The target was structural protein P5, from Gammaproteobacteria; the sequence used may represent just one domain of it. Its binding site combined helical surfaces with neighbouring loops.

Target sequence: MLHKAKQYTNLPRGIRNNNPLNIRENAGTDYQWEGERIKDDDPEFEEFTNPVYGIRAGARVLASYRRRGVVTLGDIIATWAPPTENDTESYINGVAQATGLQPYNTVEPNHYPALIAAMIRHENGIQPYSMELIRTGVALA

Starting nanobody: QLQLVESGGGLVQAGGSMRLSCAASRNIRKDQLGWHRQAPGKQRELVAKIYGSYTKYADSVKGRFTISRDNTKNTVYLQMNSLKVEDTAVYYCAAHFFHGVRTYWGQGTQVTVSS

This is the structural model for those sequences.
């Protein structure tokens, strides 16, 4: 069921793209995400046919971080949104508050749905998806 | 596709210095970058990494090695000072797009520290 969204002229880019974590395109890579749109209307950010695939992609990136030893909340967010974007500390603090984790806490995979919900809220200003949809996307990763 | 090419390795006497370079085939501004090394008979280990405002170093190289990057040249560097025989290894450049799942590796460059 499509979640009722605001007027499309007011929707954040990530919501319009079904890419609520604002996963960037990596030009020159041979990797393609499951559920990508064929039509490329956004050269900077990935576009998915359904938000469940955008969430899945985010969960796979988080799993990749874990395999590489990027496991604390603070390190995850600093990797996801490097300080060159100039608001990384605000992002970390917002996600810490929303999840109840401290920046130095290790994030386990069972934290991913709550972490992703908090990240979506930060990235878009709203979190419009049911937790069932978010858990489904994480489970598909 | 990202290609990484290391250079700058070779033979150096203990106590000496060496600078490794890793040229990338594309813009690396949004990549986490690192140097790893593998000595004979050992597993590959992290030496240094740089991501956002953070750097991290293996304890064995702290104070002696410095990682840096020049985004205008798509290059990452490892300055190695006060080299020890124990630093002898093949050194690999690594990159990981911050929203990606794949790690790209260079071919490696040999560093040999003689006593």

Residues are numbered sequentially along each chain, without an antibody numbering scheme. The target's helices presented R60, R67, R68, D75 and W80, while its loops supplied much of the stretch from N22 to W33, plus P82 to E85. All structures and binding outcomes here were computed rather than measured.

## Design 1: R102->E

Following R102->E, the nanobody was predicted to bind far more strongly than the starting design. This CDR3 position gave up a salt bridge with target D30 and settled against target Y31, while binder Y51 gained contacts with target T79 and P82. A negative charge may have better suited this arginine-rich site. The design became the current lead.

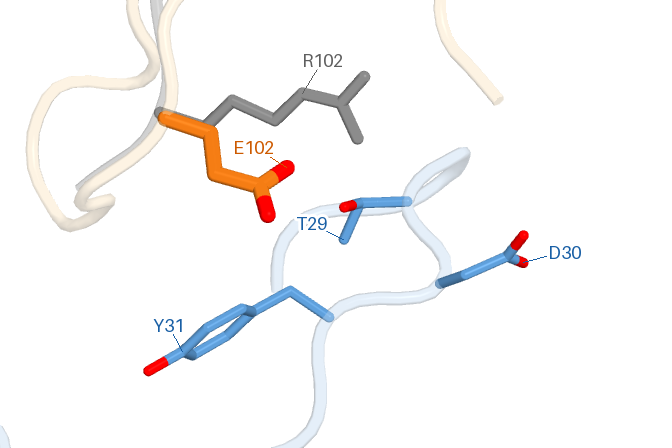
R102->E near target T29, D30 and Y31, with the old side chain gray, the new one orange and target residues blue. Each close-up shows one of several predicted models, with close polar atoms joined by dashes; some don't hold up in repeat predictions, and the text doesn't count them.

## Design 2: Q32->F/T103->D

What Q32->F/T103->D produced was tighter predicted binding. In CDR1, position 32 traded a hydrogen bond to target R68 for packing against target T79 and P82. Binder position 103, previously just grazing R68, formed salt bridges with target R67 and R68. Either edit could have driven the gain, and both were carried forward.

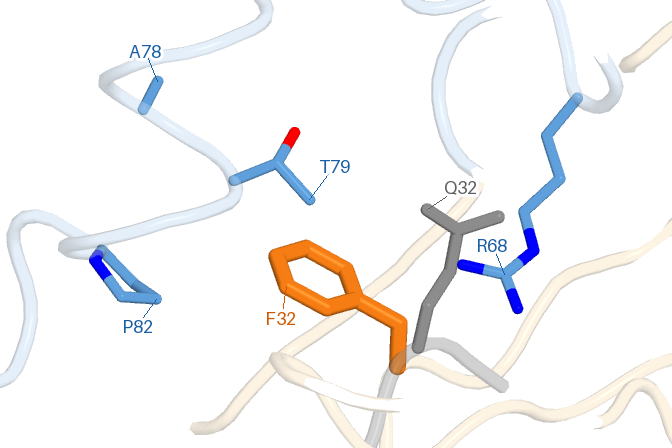
Q32->F beside target R68, A78, T79 and P82.

## Design 3: Y54->A/F97->T

With Y54->A/F97->T, the binder was predicted to fall far short of the current lead. Y54 in CDR2 had rested on target P83, and F97 in CDR3 on target R24, E25 and N26. Their smaller replacements hardly reached the target, suggesting a cost from lost packing, though neither edit's share was isolated.

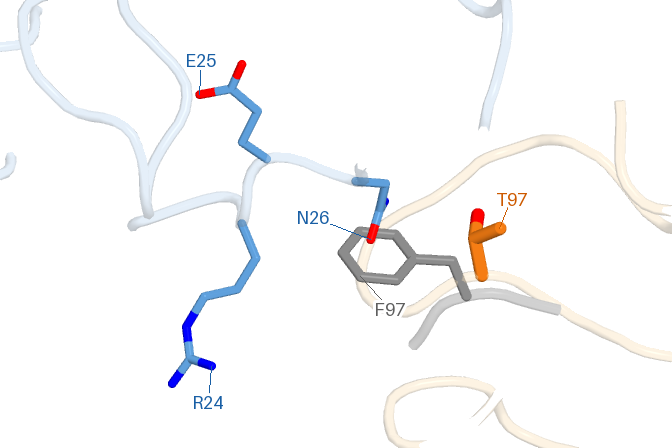
F97->T beside target R24, E25 and N26.

## Design 4: G100->D

After G100->D, modelled binding was much weaker. The CDR3 glycine's backbone hydrogen bond to target R68 gave way to bonds with target N26 and S64, and binder V101 lost contact with target V61. Making room for a side chain may have displaced the loop.

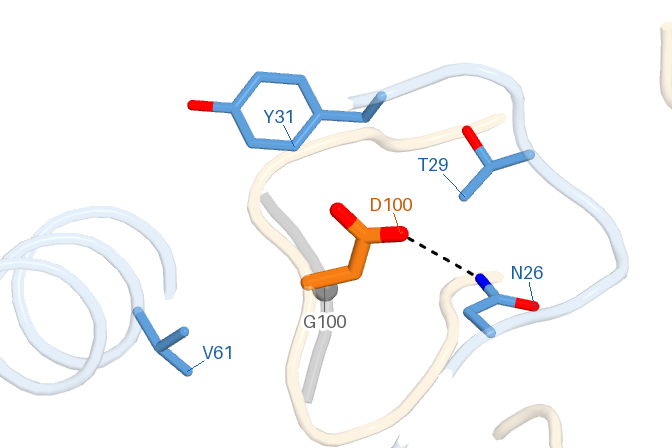
G100->D among target N26, T29, Y31 and V61.

## Design 5: F97->Q

F97->Q produced a large drop in predicted binding. Glutamine lay against target N26 and T29, giving up the ring's contacts with target R24 and E25. A flexible, polar side chain was probably a poor substitute for a flat surface spanning that loop.

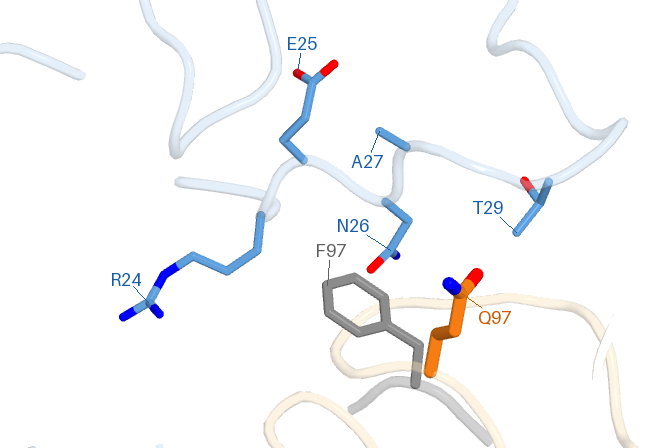
F97->Q with target R24, E25, N26, A27 and T29.

## Design 6: F97->W/H99->N

Assessed with F97->W/H99->N, the binder trailed the current lead by a wide predicted margin. Tryptophan retained target E25 and N26 but lost R24. Asparagine still touched target I23 and W80, but lacked histidine's hydrogen bonds to target R24 and W80. Either CDR3 change could have been responsible.

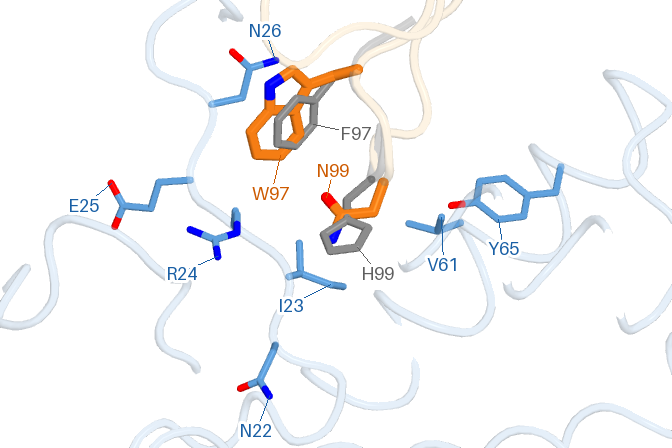
F97->W/H99->N with target N22 through N26, V61 and Y65.

## Design 7: F98->Y/V101->F

Following F98->Y/V101->F, the binder was expected to bind far more weakly. Position 98 kept its packing but lost a backbone hydrogen bond to target Y65. Valine had nestled among target Y31, W33, R60, V61 and S64; phenylalanine missed the last two and lost a backbone bond to target R67. Extra bulk at either position may have unseated CDR3.

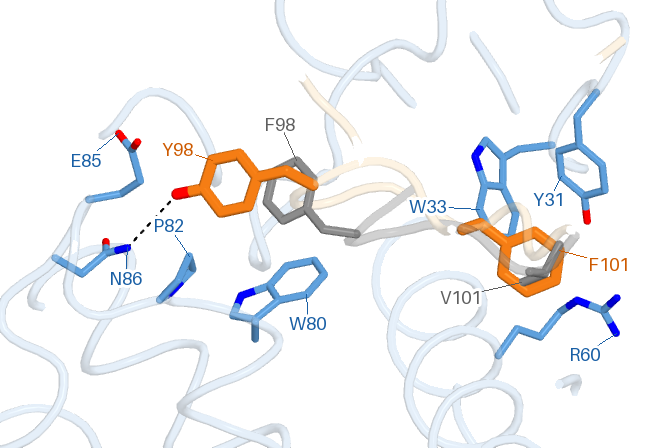
F98->Y/V101->F near target Y31, W33, R60, W80 and P82.

## Design 8: K56->N

The result of K56->N was weaker computed binding. The CDR2 lysine had formed a salt bridge with target D75, whereas asparagine made no lasting contact. It presumably lacked both the reach and the charge for that pairing.

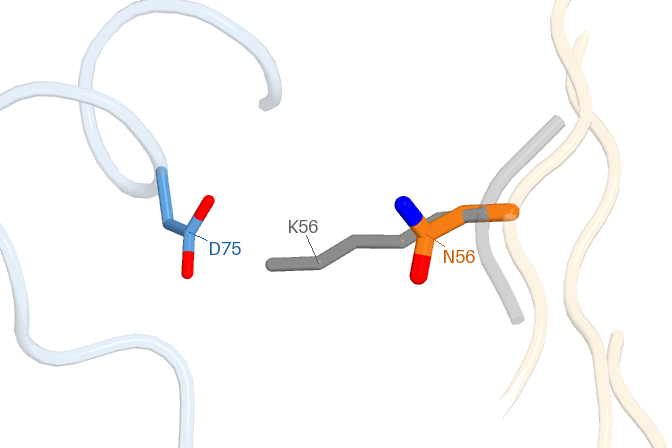
K56->N opposite target D75.

## Design 9: H96->A

The H96->A design greatly underperformed the current lead in the predictions. This CDR3 histidine had both leaned on target R68 and hydrogen-bonded to it. Alanine kept only the packing, suggesting that the bond or the ring's shape mattered.

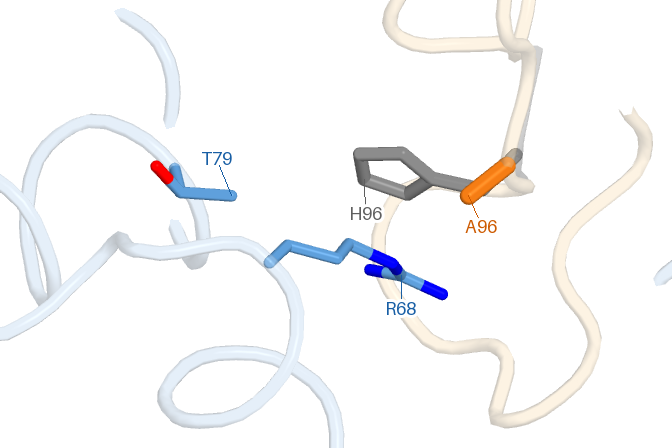
H96->A beside target R68 and T79.

## Design 10: Y104->M

After Y104->M, predicted binding was far weaker. The CDR3 tyrosine had only brushed target T29, and methionine found no stable partner, a difference too small to explain the result. Binder F32 and Y51 also lost contacts, so the effect may have been indirect.

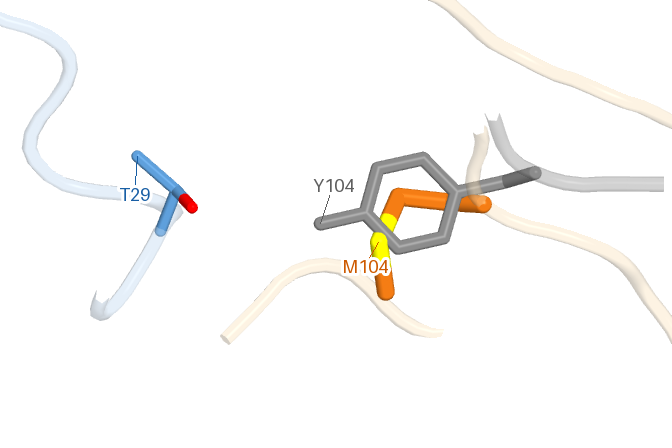
Y104->M near target T29.

## Design 11: H96->D

What H96->D produced was much weaker modelled binding. Aspartate stayed against target R68 and replaced histidine's hydrogen bond with a salt bridge, but binder Y51, S53 and E102 lost hydrogen bonds. Together with the alanine result, this suggested that histidine offered a fit that opposite charge could not replace.

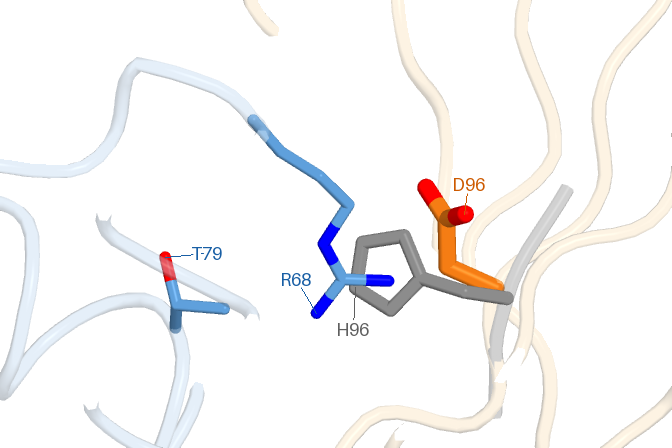
H96->D beside target R68 and T79.

## Design 12: R26->K

With R26->K, the binder was predicted to underperform the current lead. The CDR1 arginine had lain against target G28, which lysine scarcely reached. Since the charge was unchanged, arginine's longer reach or flat tip probably made the difference.

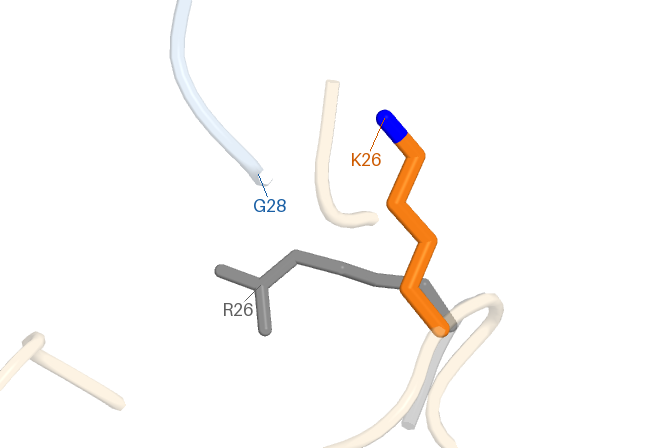
R26->K next to target G28.

## Design 13: Y51->D

Following Y51->D, the nanobody was predicted to bind more weakly. The CDR2 tyrosine had packed against target P82 and E85, with hydrogen bonds to target T84 and E85. Aspartate instead paired with target R68, and binder S53 and Y54 also lost contacts. The new salt bridge apparently could not repay a looser hold on that target loop.

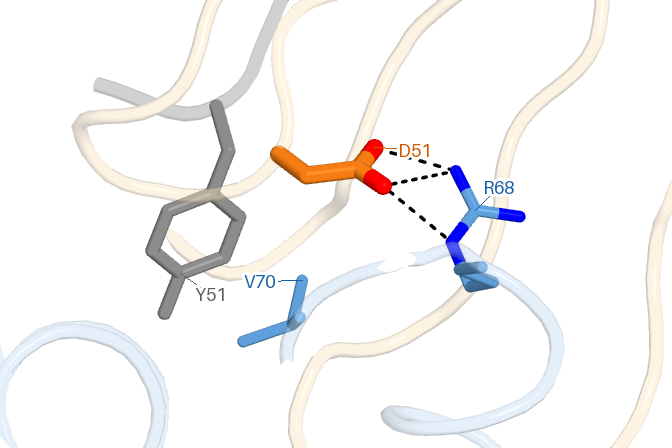
Y51->D near target R68 and V70, with the old binder laid onto the new pose.

## Design 14: L33->V

L33->V produced tighter predicted binding. Neither side chain at this CDR1 position made steady contact with the target, although binder K30 gained a salt bridge with target E85. The smaller, branched valine may have shifted how CDR1 sat. This design became the current lead.

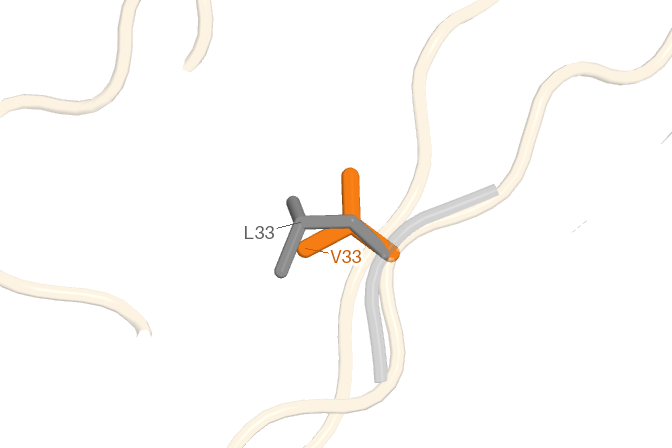
L33->V, with no target residue close enough to be drawn.

## Design 15: Y54->V

Assessed with Y54->V, the binder fell behind the current lead in predicted binding. Tyrosine had spanned target A78 and P83, while valine reached only P83. Binder Y51 and S53 also lost backbone hydrogen bonds to target T84, hinting that the ring helped position CDR2.

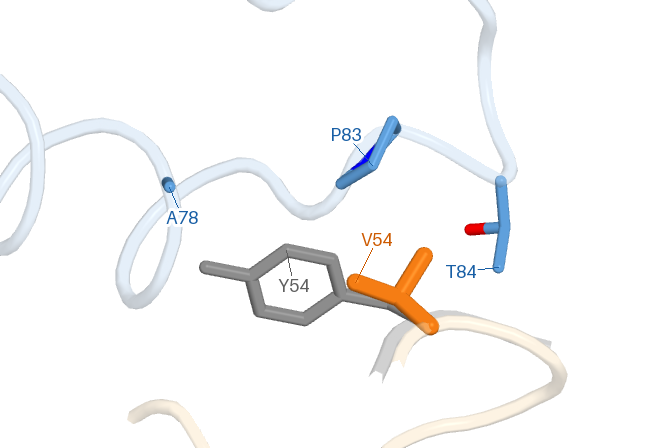
Y54->V beside target A78, P83 and T84.

## Design 16: D103->A

After D103->A, computed binding was weaker. The salt bridges to target R67 and R68 disappeared, leaving only a glancing contact with R68. This supported a role for the acidic side chain in design 2, without settling what binder F32 had contributed.

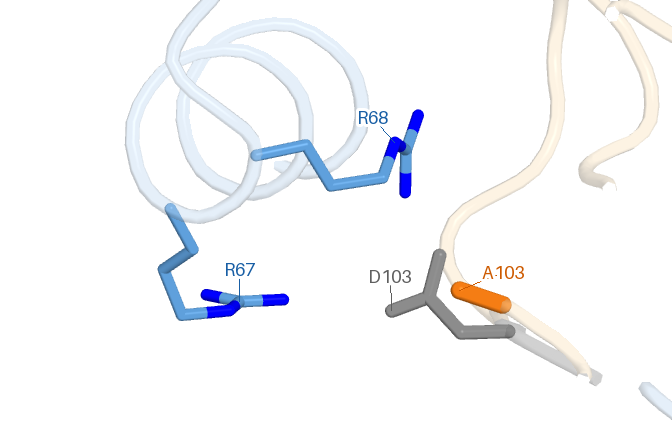
D103->A facing target R67 and R68.

## Design 17: E102->G

The result of E102->G was weaker predicted binding. Glycine kept the backbone hydrogen bond to target R68 but lost glutamate's bond to target T29 and its packing against target Y31. Glutamate therefore seemed to contribute something beyond removing the original arginine.

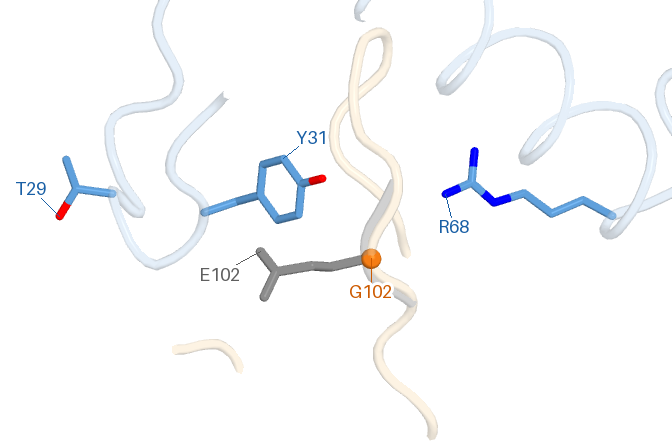
E102->G near target T29, Y31 and R68.

## The final design

Design 14 was the best overall. It carried Q32->F/L33->V/R102->E/T103->D and was predicted to bind far better than the starting nanobody, with a confidently modelled interface.

Final sequence: QLQLVESGGGLVQAGGSMRLSCAASRNIRKDFVGWHRQAPGKQRELVAKIYGSYTKYADSVKGRFTISRDNTKNTVYLQMNSLKVEDTAVYYCAAHFFHGVEDYWGQGTQVTVSS

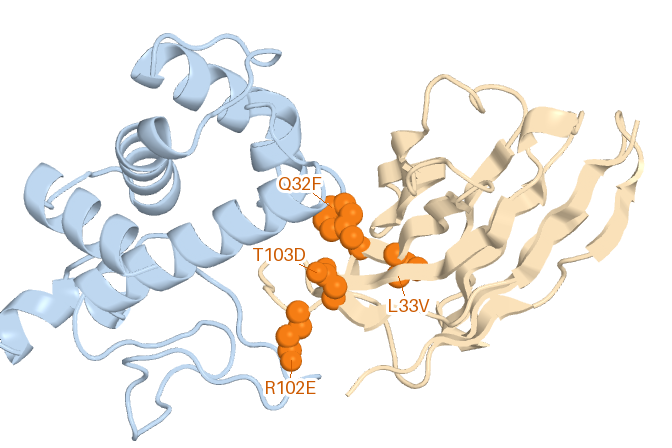
The final complex, with the target pale blue, the binder pale orange and side chains that differ from the start as orange spheres.

The predictions favored an interface built around the binder's CDR3: histidine at 96 against target R68, phenylalanine at 97 across target R24 to N26, and glycine at 100. Acidic residues suited 102 and 103, the first meeting target T29 and Y31, the second pairing with target R67 and R68. Binder F98, H99 and V101 also looked worth keeping, although each was changed only alongside another edit.

Around that core, the favored binder had tyrosines at 51 and 54 against the target's P82 to E85 loop, lysine at 56 for target D75, and arginine at 26 for target G28. Binder V33 and Y104 were preferred despite little direct contact.

The predictions argued against replacing the binder's aromatic rings with small or flexible side chains, adding bulk in the middle of CDR3, and placing acids near target R68 on charge alone. Aspartate formed a salt bridge there from binder positions 51, 96 and 103, but was favored only at 103, where it displaced no well-seated ring.